# Mutations in a minibinder against a Methylopumilus transcriptional regulator

The target is a helix-turn-helix transcriptional regulator from Methylopumilus.

Target sequence: MDDKHPLLISACEYIEINLHRKIMILELKQHTKCSERTLQLIFKKHLNKSPFQYIEEQRLLKAHELIKQYKQSKKITDIAHEAGFRHLGRFSVKFKKRFGVSASDLAKKDSN

Starting binder sequence: SKKKEYRRMYIMLKIQIQLMIFKLQKFFKHHGKYNKKTSFAIHEIEYILLKPLKEIYIYLLKKAQ

Here is the predicted structure of the unmutated complex.
Amino acid sequence: MDDKHPLLISACEYIEINLHRKIMILELKQHTKCSERTLQLIFKKHLNKSPFQYIEEQRLLKAHELIKQYKQSKKITDIAHEAGFRHLGRFSVKFKKRFGVSASDLAKKDSN
Amino acid sequence: SKKKEYRRMYIMLKIQIQLMIFKLQKFFKHHGKYNKKTSFAIHEIEYILLKPLKEIYIYLLKKAQ
């Protein structure tokens, strides 16, 4: 799959920089200078995801990283918030679906 | 700028890792082999690849200040 499409990379760059806060579709449109339909098509073609699904994926990856780093020294609620999630129930369900293990169980595993 | 170039390279490589992991998950799920052991192994591989990529990226950003 060709992930070098300039508009896709530009949108993903904006998402990376702003992952900590809510990202509106208008912001992506303004940053990339393309329509919402074009953004949807580019993300679907190259990543098989909507822009919103991609944003959620990046937040889940950040949460996973933070759990591996902090283990049990930081509350799962605080890690989810730091990763950009507002709702813990949604975070818990999505995290387990993405990684096959709950956030709390991952925090308990012995890993380097 | 160099910071922008490094960020775009990091994003490109991170996406490639994520796509590879997605393919692995689909393969094991489709063949009925997605269990606790294989799920853990797949995501340990994902972490092992993503962690040093991010560390290199952060290092390059600090040097580009």

Nothing here rests on a binding measurement; every structure and outcome is a prediction.

## The binder's two helices

What does aspartate in place of Glu46, on the binder's second helix, do? It is expected to reduce affinity sharply against the starting design, which is the current lead. Glu46 forms a salt bridge with target Arg98, while the variant cannot be placed reliably on the target. Aspartate keeps the charge but is a carbon shorter, so reach probably matters.

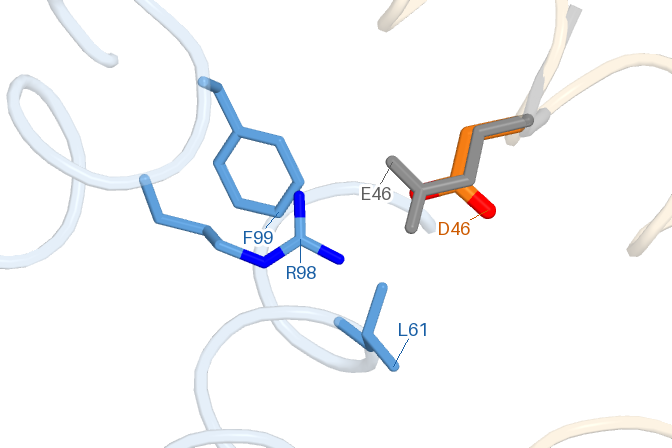
Aspartate (orange) in place of Glu46 (gray), overlaid on the starting pose beside target Leu61, Arg98 and Phe99 (blue). In every panel, a dashed line is a polar contact in that particular model; the discussion ignores those that don't recur across predictions.

What about lysine in place of Arg8 and glutamate in place of Leu19, on the first helix? The pair is expected to reduce affinity greatly. Lys8 still rests against target Ile9 but lacks arginine's salt bridge to target Glu13. Leu19 lies against target Met1, whereas Glu19 only grazes target His46. Either the lost bridge or the new charge could be responsible.

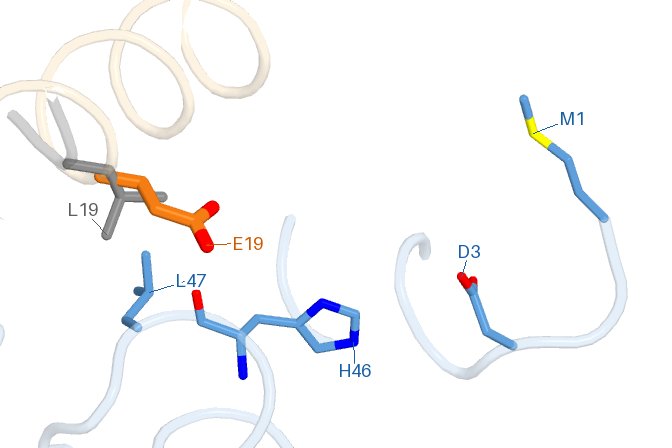
Glutamate in place of Leu19, with target Met1, His46 and Leu47.

How does the binder fare with asparagine in place of Ile11 and arginine in place of Ile15? A large reduction in affinity is expected. Both isoleucines touch target Cys12, with Ile11 also meeting target Glu13 and Ile15 target Leu47. The variant has no dependable bound model, plausibly because polar side chains suit this largely nonpolar patch poorly.

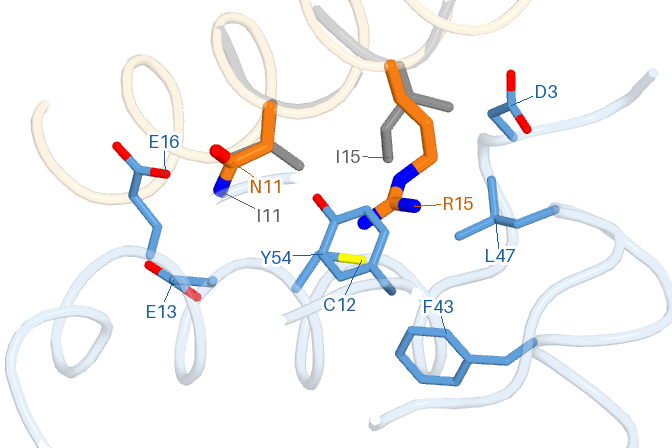
Asparagine in place of Ile11 and arginine in place of Ile15, overlaid on the starting pose near target Cys12, Glu13 and Leu47.

What follows from tyrosine in place of Met12 and isoleucine in place of Ser39? Together they are expected to enhance affinity, and both are carried forward in the current lead. Tyr12 leans on target Ile9, as methionine does. Ser39 scarcely reaches target Phe99 and Gly100, but Ile39 settles against both. The added nonpolar contact may help, though neither mutation is tested alone.

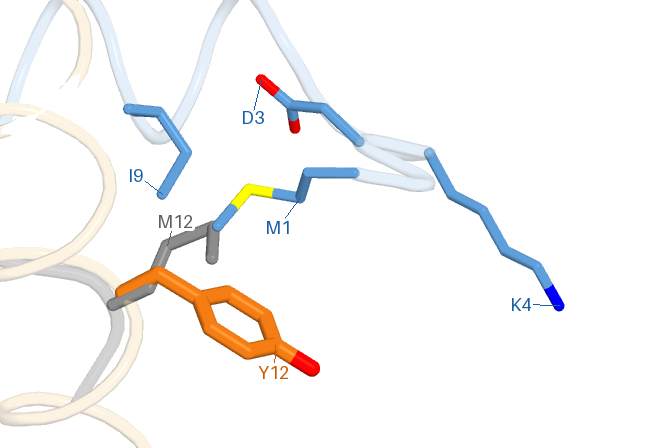
Tyrosine in place of Met12, with target Met1 and Ile9.

## The target surface from Cys12 to Lys109

What happens with aspartate in place of both Ile15 and Tyr47? This is expected to reduce affinity steeply. Asp15 stays against target Leu47 and hydrogen-bonds to target Tyr54, but leaves target Cys12. Asp47 exchanges tyrosine's packing against target His64 and Lys68 for a salt bridge to that lysine. The new polar bonds apparently cannot replace the surface covered by the larger side chains.

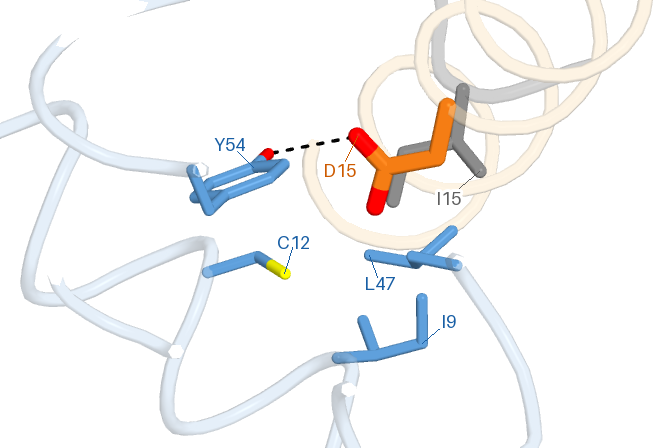
Aspartate in place of Ile15, with target Cys12, Leu47 and Tyr54.

How does tryptophan in place of Glu46 compare with the current lead? It is expected to reduce affinity by a wide margin. In the current lead, Glu46 touches target Leu61 and pairs with target Arg98, despite lying near the negative charge of target Glu57. Tryptophan keeps only the leucine contact, which suggests that bulk is no substitute for the salt bridge.

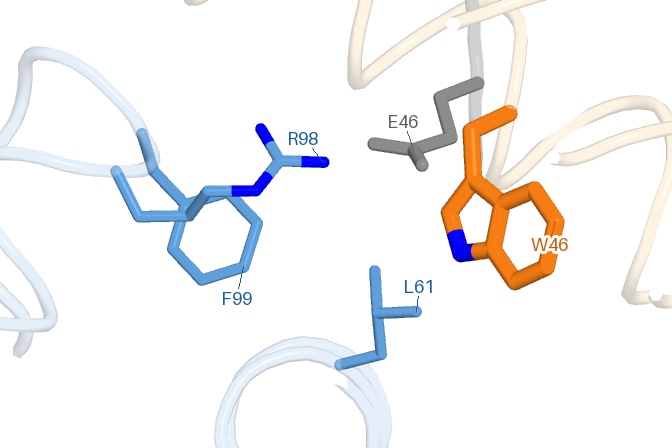
Tryptophan in place of Glu46, with target Leu61, Arg98 and Phe99.

What is the effect of arginine in place of both Lys4 and Ile11? Affinity is expected to be much reduced. Lys4 only brushes target Glu13, while Ile11 sits against target Cys12 and Glu13. No trustworthy pose emerges for the variant. Losing Ile11 is the likelier cause, given its closer contact, but the trial does not separate the mutations.

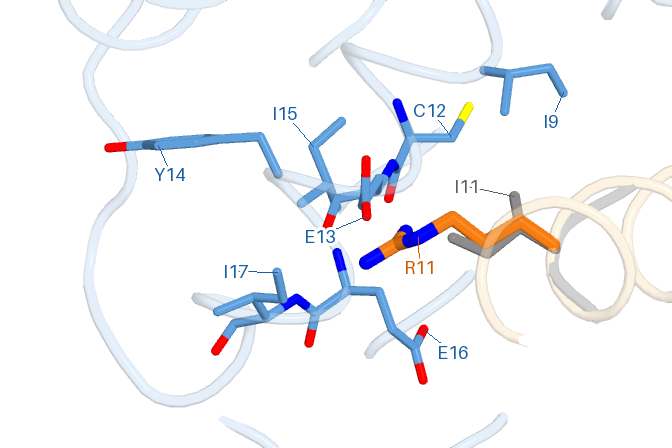
Arginine in place of Ile11, overlaid on the current lead's pose near target Cys12, Glu13 and Glu16.

And histidine in place of Arg8, with arginine in place of Ile39? These mutations are expected to reduce affinity severely. His8 keeps the contact with target Ile9, but a backbone hydrogen bond replaces the salt bridge to target Glu13. Arg39 stays by target Gly100 and bonds to the backbone of target Lys97, leaving target Phe99. Binder Tyr12 also parts from target Ile9, so the cost may be spread across both helices.

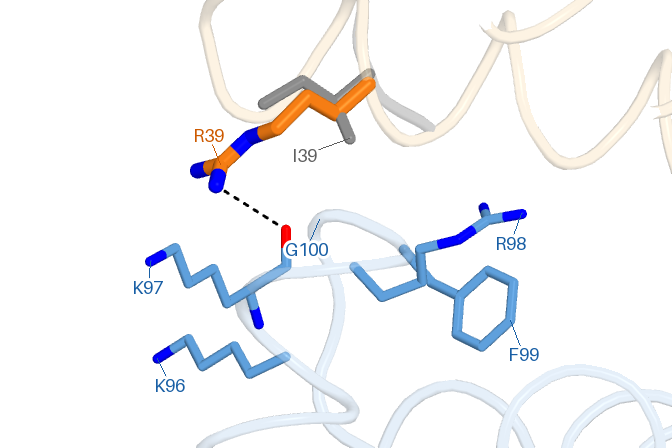
Arginine in place of Ile39, with target Lys97, Phe99 and Gly100.

What comes of aspartate in place of Phe40 and glutamine in place of Glu46? The combination is expected to reduce affinity sharply. Phe40 lies against target Val101 and Lys109, whereas Asp40 offers only a salt bridge to the lysine. Gln46 hydrogen-bonds to target Arg98 but has no charge to pair with it. Binder Ile39 also loses target Phe99 and Gly100. Lost packing and weaker charge attraction could both contribute.

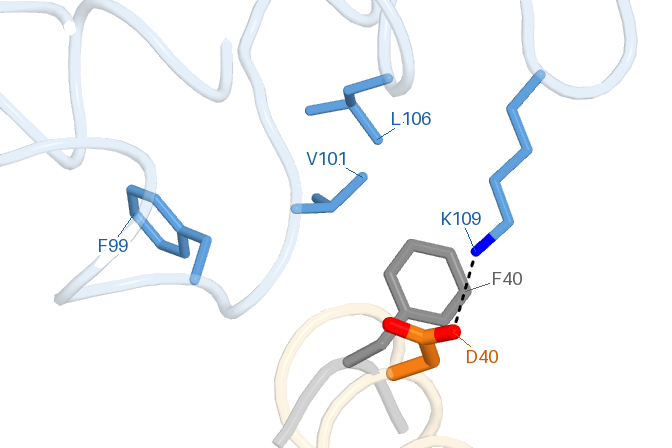
Aspartate in place of Phe40, with target Val101 and Lys109.

Where do alanine in place of Ile11 and tyrosine in place of His43 leave the design? They are expected to reduce affinity. Ala11 still touches target Cys12 but no longer target Glu13. Tyr43, like histidine, contacts target Arg98 and Phe99 and hydrogen-bonds to the arginine, though the bond to its backbone goes. The smaller side chain at position 11 is a plausible cause, as is the larger ring at 43.

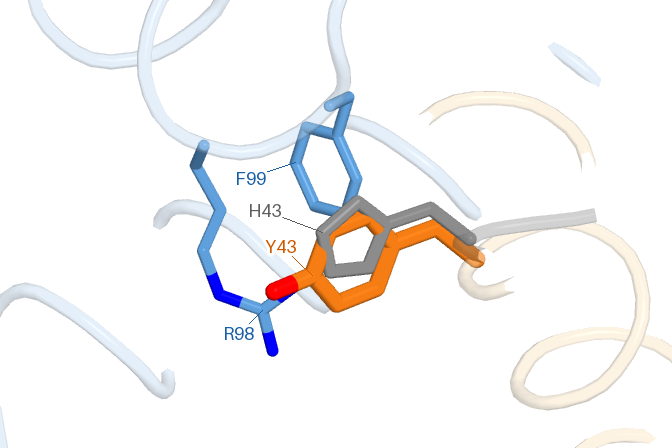
Tyrosine in place of His43, with target Arg98 and Phe99.

## Around target Glu13, Leu47 and Arg98

What do isoleucine in place of Arg7 and tyrosine in place of Leu19 bring? Reduced affinity is expected. Ile7 stays against target Glu13 but gives up arginine's salt bridge to it and the contact with target Ile17. Leu19 meets target Leu47 in the current lead, while Tyr19 merely skims target His46. Both positions lose contact, and their shares in the outcome are unknown.

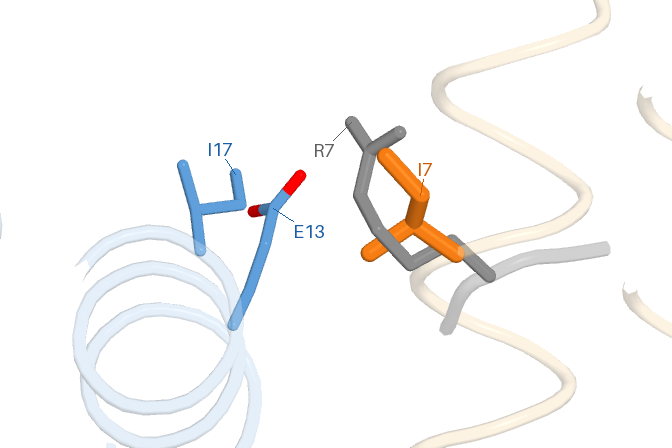
Isoleucine in place of Arg7, with target Glu13 and Ile17.

What if aspartate in place of Phe40 comes with isoleucine in place of Glu46? This pairing is expected to reduce affinity greatly. Asp40 again trades the ring's contacts with target Val101 and Lys109 for a salt bridge to the latter. Ile46 finds target His64 and Phe99, but lacks glutamate's links to target Leu61 and Arg98. The new packing does not appear to cover these losses.

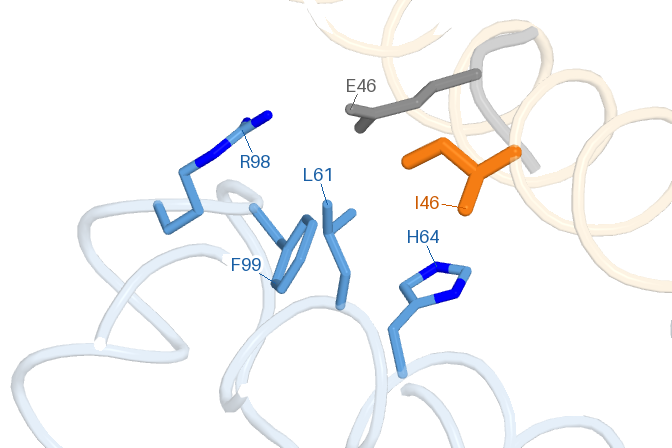
Isoleucine in place of Glu46, with target Leu61, His64, Arg98 and Phe99.

How do tyrosine in place of Ile15 and histidine in place of Lys54 perform? A steep reduction in affinity is expected. Tyr15 keeps target Leu47 but touches target His46 instead of Cys12. His54 remains against target Glu65, with a hydrogen bond where lysine has a salt bridge. Binder Gln18 also loses target Gln58 and Leu61, perhaps because the bulkier ring shifts the first helix.

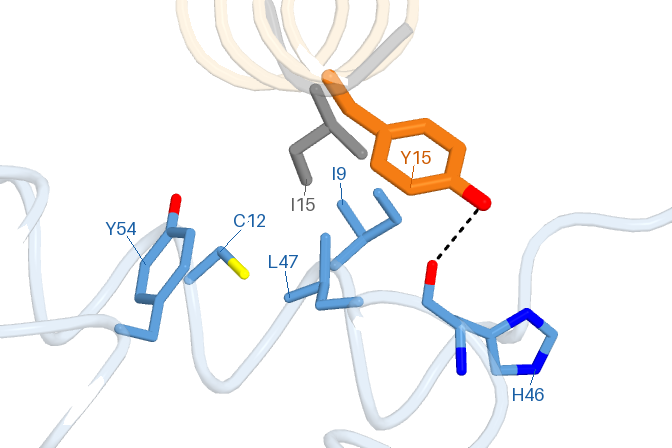
Tyrosine in place of Ile15, with target Cys12, His46 and Leu47.

What results from arginine in place of both Tyr10 and Glu46? The two are expected to reduce affinity severely. Arg10 forms a salt bridge with target Glu16, which tyrosine hardly reaches. Arg46 keeps target Leu61 and hydrogen-bonds to target His64, but cannot bridge to target Arg98. The charge reversal probably outweighs any benefit at position 10.

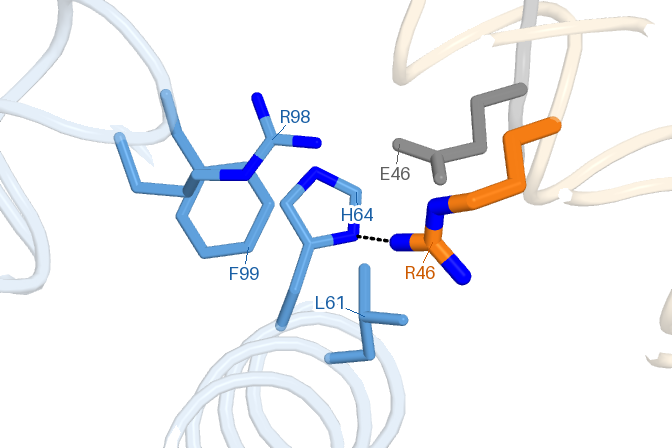
Arginine in place of Glu46, with target Leu61, His64 and Arg98.

What does alanine in place of Lys4 do? It is expected to leave affinity about the same, and the current lead keeps its lysine. Either residue makes only glancing contact with target Glu13, so the lysine side chain seems to contribute little.

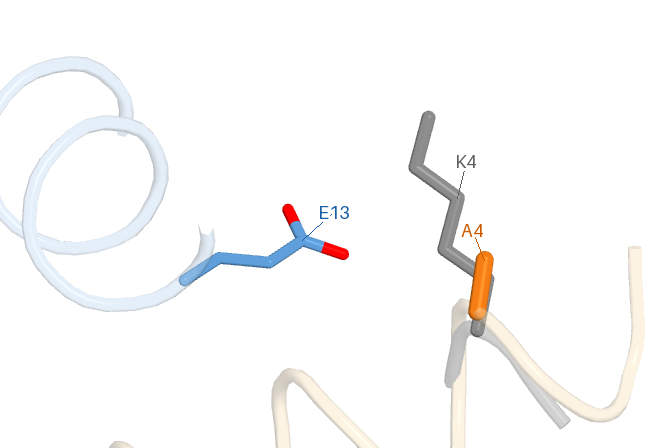
Alanine in place of Lys4, with target Glu13.

How about histidine in place of Arg7? The mutation is expected to reduce affinity. His7 preserves the packing against target Glu13 and Ile17 but not the salt bridge to Glu13. Histidine is mostly uncharged at neutral pH, so arginine's charge probably matters, a reading that also fits the earlier isoleucine variant.

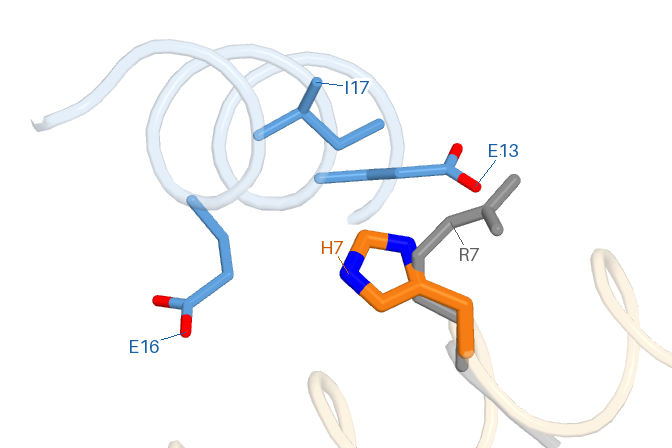
Histidine in place of Arg7, with target Glu13 and Ile17.

What happens when threonine in place of Arg8 accompanies arginine in place of Glu46? They are expected to reduce affinity. Thr8 leaves target Ile9 and holds target Glu13 through hydrogen bonding instead of a salt bridge. Arg46 again bonds to target His64 and forfeits the bridge to target Arg98. The contacts do not clearly explain why the loss is milder than in the other trials that replace Glu46, though binder Lys4 gains a salt bridge to target Glu13.

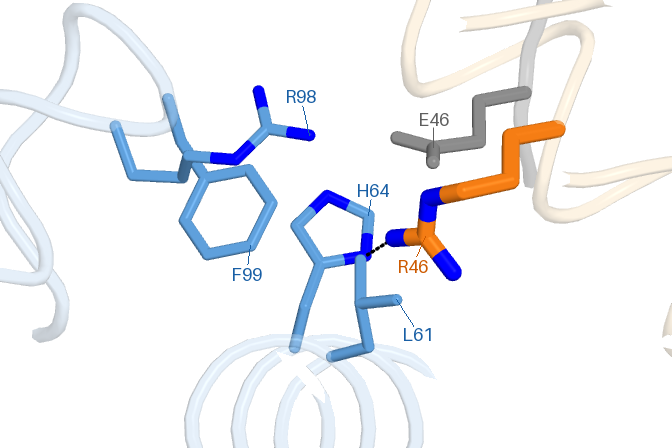
Arginine in place of Glu46, with target Leu61, His64, Arg98 and Phe99.

## Near target Asn48 and Phe99

What is the effect of glutamate in place of Phe22 and glycine in place of Pro52? The pair is expected to enhance affinity, and both mutations join the current lead. Phe22 just brushes target Asn48, whereas Glu22 forms a salt bridge with target Lys49, albeit near the like charge of target Glu57. Neither residue at position 52 has lasting contact with the target, but proline disrupts helical hydrogen bonding, so its removal may relieve the second helix.

Elsewhere, binder Leu50 gains contact with target Leu61, binder Ile39 loses target Phe99 and Gly100, and binder Phe40 loses target Val101. The improvement could stem from the salt bridge, the helix or both.

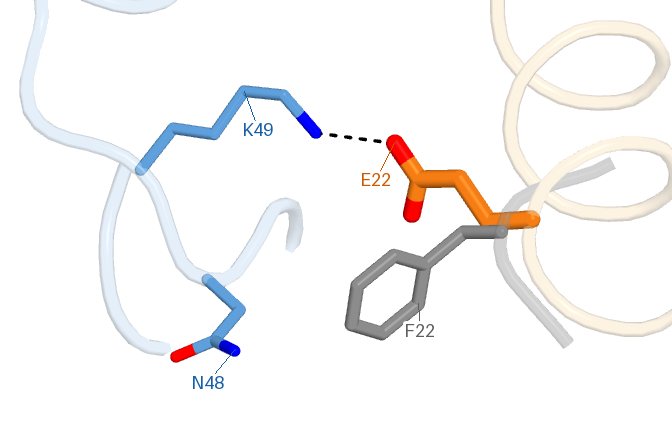
Glutamate in place of Phe22, with target Asn48 and Lys49.

How does the binder fare with alanine in place of His43? This is expected to enhance affinity, and the variant becomes the current lead. Ala43 retains the contact with target Phe99 while giving up histidine's hydrogen bonding to target Arg98. Binder Ile39 regains target Phe99, and binder Lys14 loses its hydrogen bond to target Gln58. A small, helix-favoring residue may let the second helix sit more snugly, which could be worth more than the lost bonds.

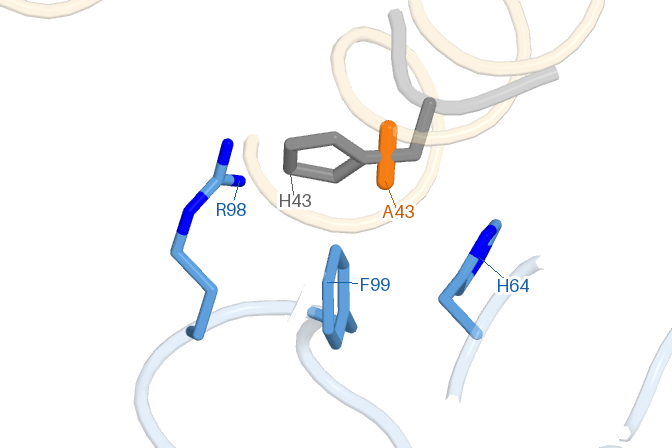
Alanine in place of His43, with target His64, Arg98 and Phe99.

## The interface as a whole

The best design of the series differs from the start at Tyr12, Glu22, Ile39, Ala43 and Gly52, which together are expected to enhance affinity greatly.

Its sequence: SKKKEYRRMYIYLKIQIQLMIEKLQKFFKHHGKYNKKTIFAIAEIEYILLKGLKEIYIYLLKKAQ

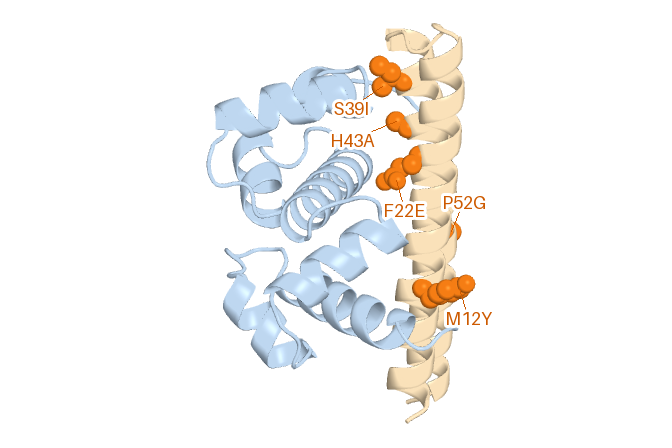
The final complex, with the target pale blue, the binder pale orange and the side chains that differ from the start as orange spheres.

What does this target want from a binder? On the first helix, the predictions favor medium-sized nonpolar side chains at the center: Ile11 and Ile15 against target Cys12, and Leu19 against target Leu47. Binder Arg8 and Tyr12 cover target Ile9, and binder Gln18 hydrogen-bonds to target Gln58. Complementary charges flank these contacts, with binder Arg7, Lys14 and Glu22 pairing with target Glu13, Glu16 and Lys49, respectively. Of these residues, only Arg7 is tested alone.

On the second helix, the predictions most clearly favor glutamate at position 46, which has both the charge and the length to pair with target Arg98. They also favor a small residue at 43 beside nonpolar Ile39 and Phe40, facing target Phe99 through Val101. Binder Tyr47 and Leu50 cover target His64 and Leu61, while binder Glu44 and Lys54 pair with target Lys68 and Glu65. The favored helix has no proline at 52.

The predictions weigh against replacing Glu46 or removing the charge at position 7. On the less direct evidence of paired mutations, they also disfavor polar or charged residues at 11 and 15, and aspartate in place of the rings at 40 and 47. In these models, a new salt bridge that comes at the expense of established packing tends to be a poor trade.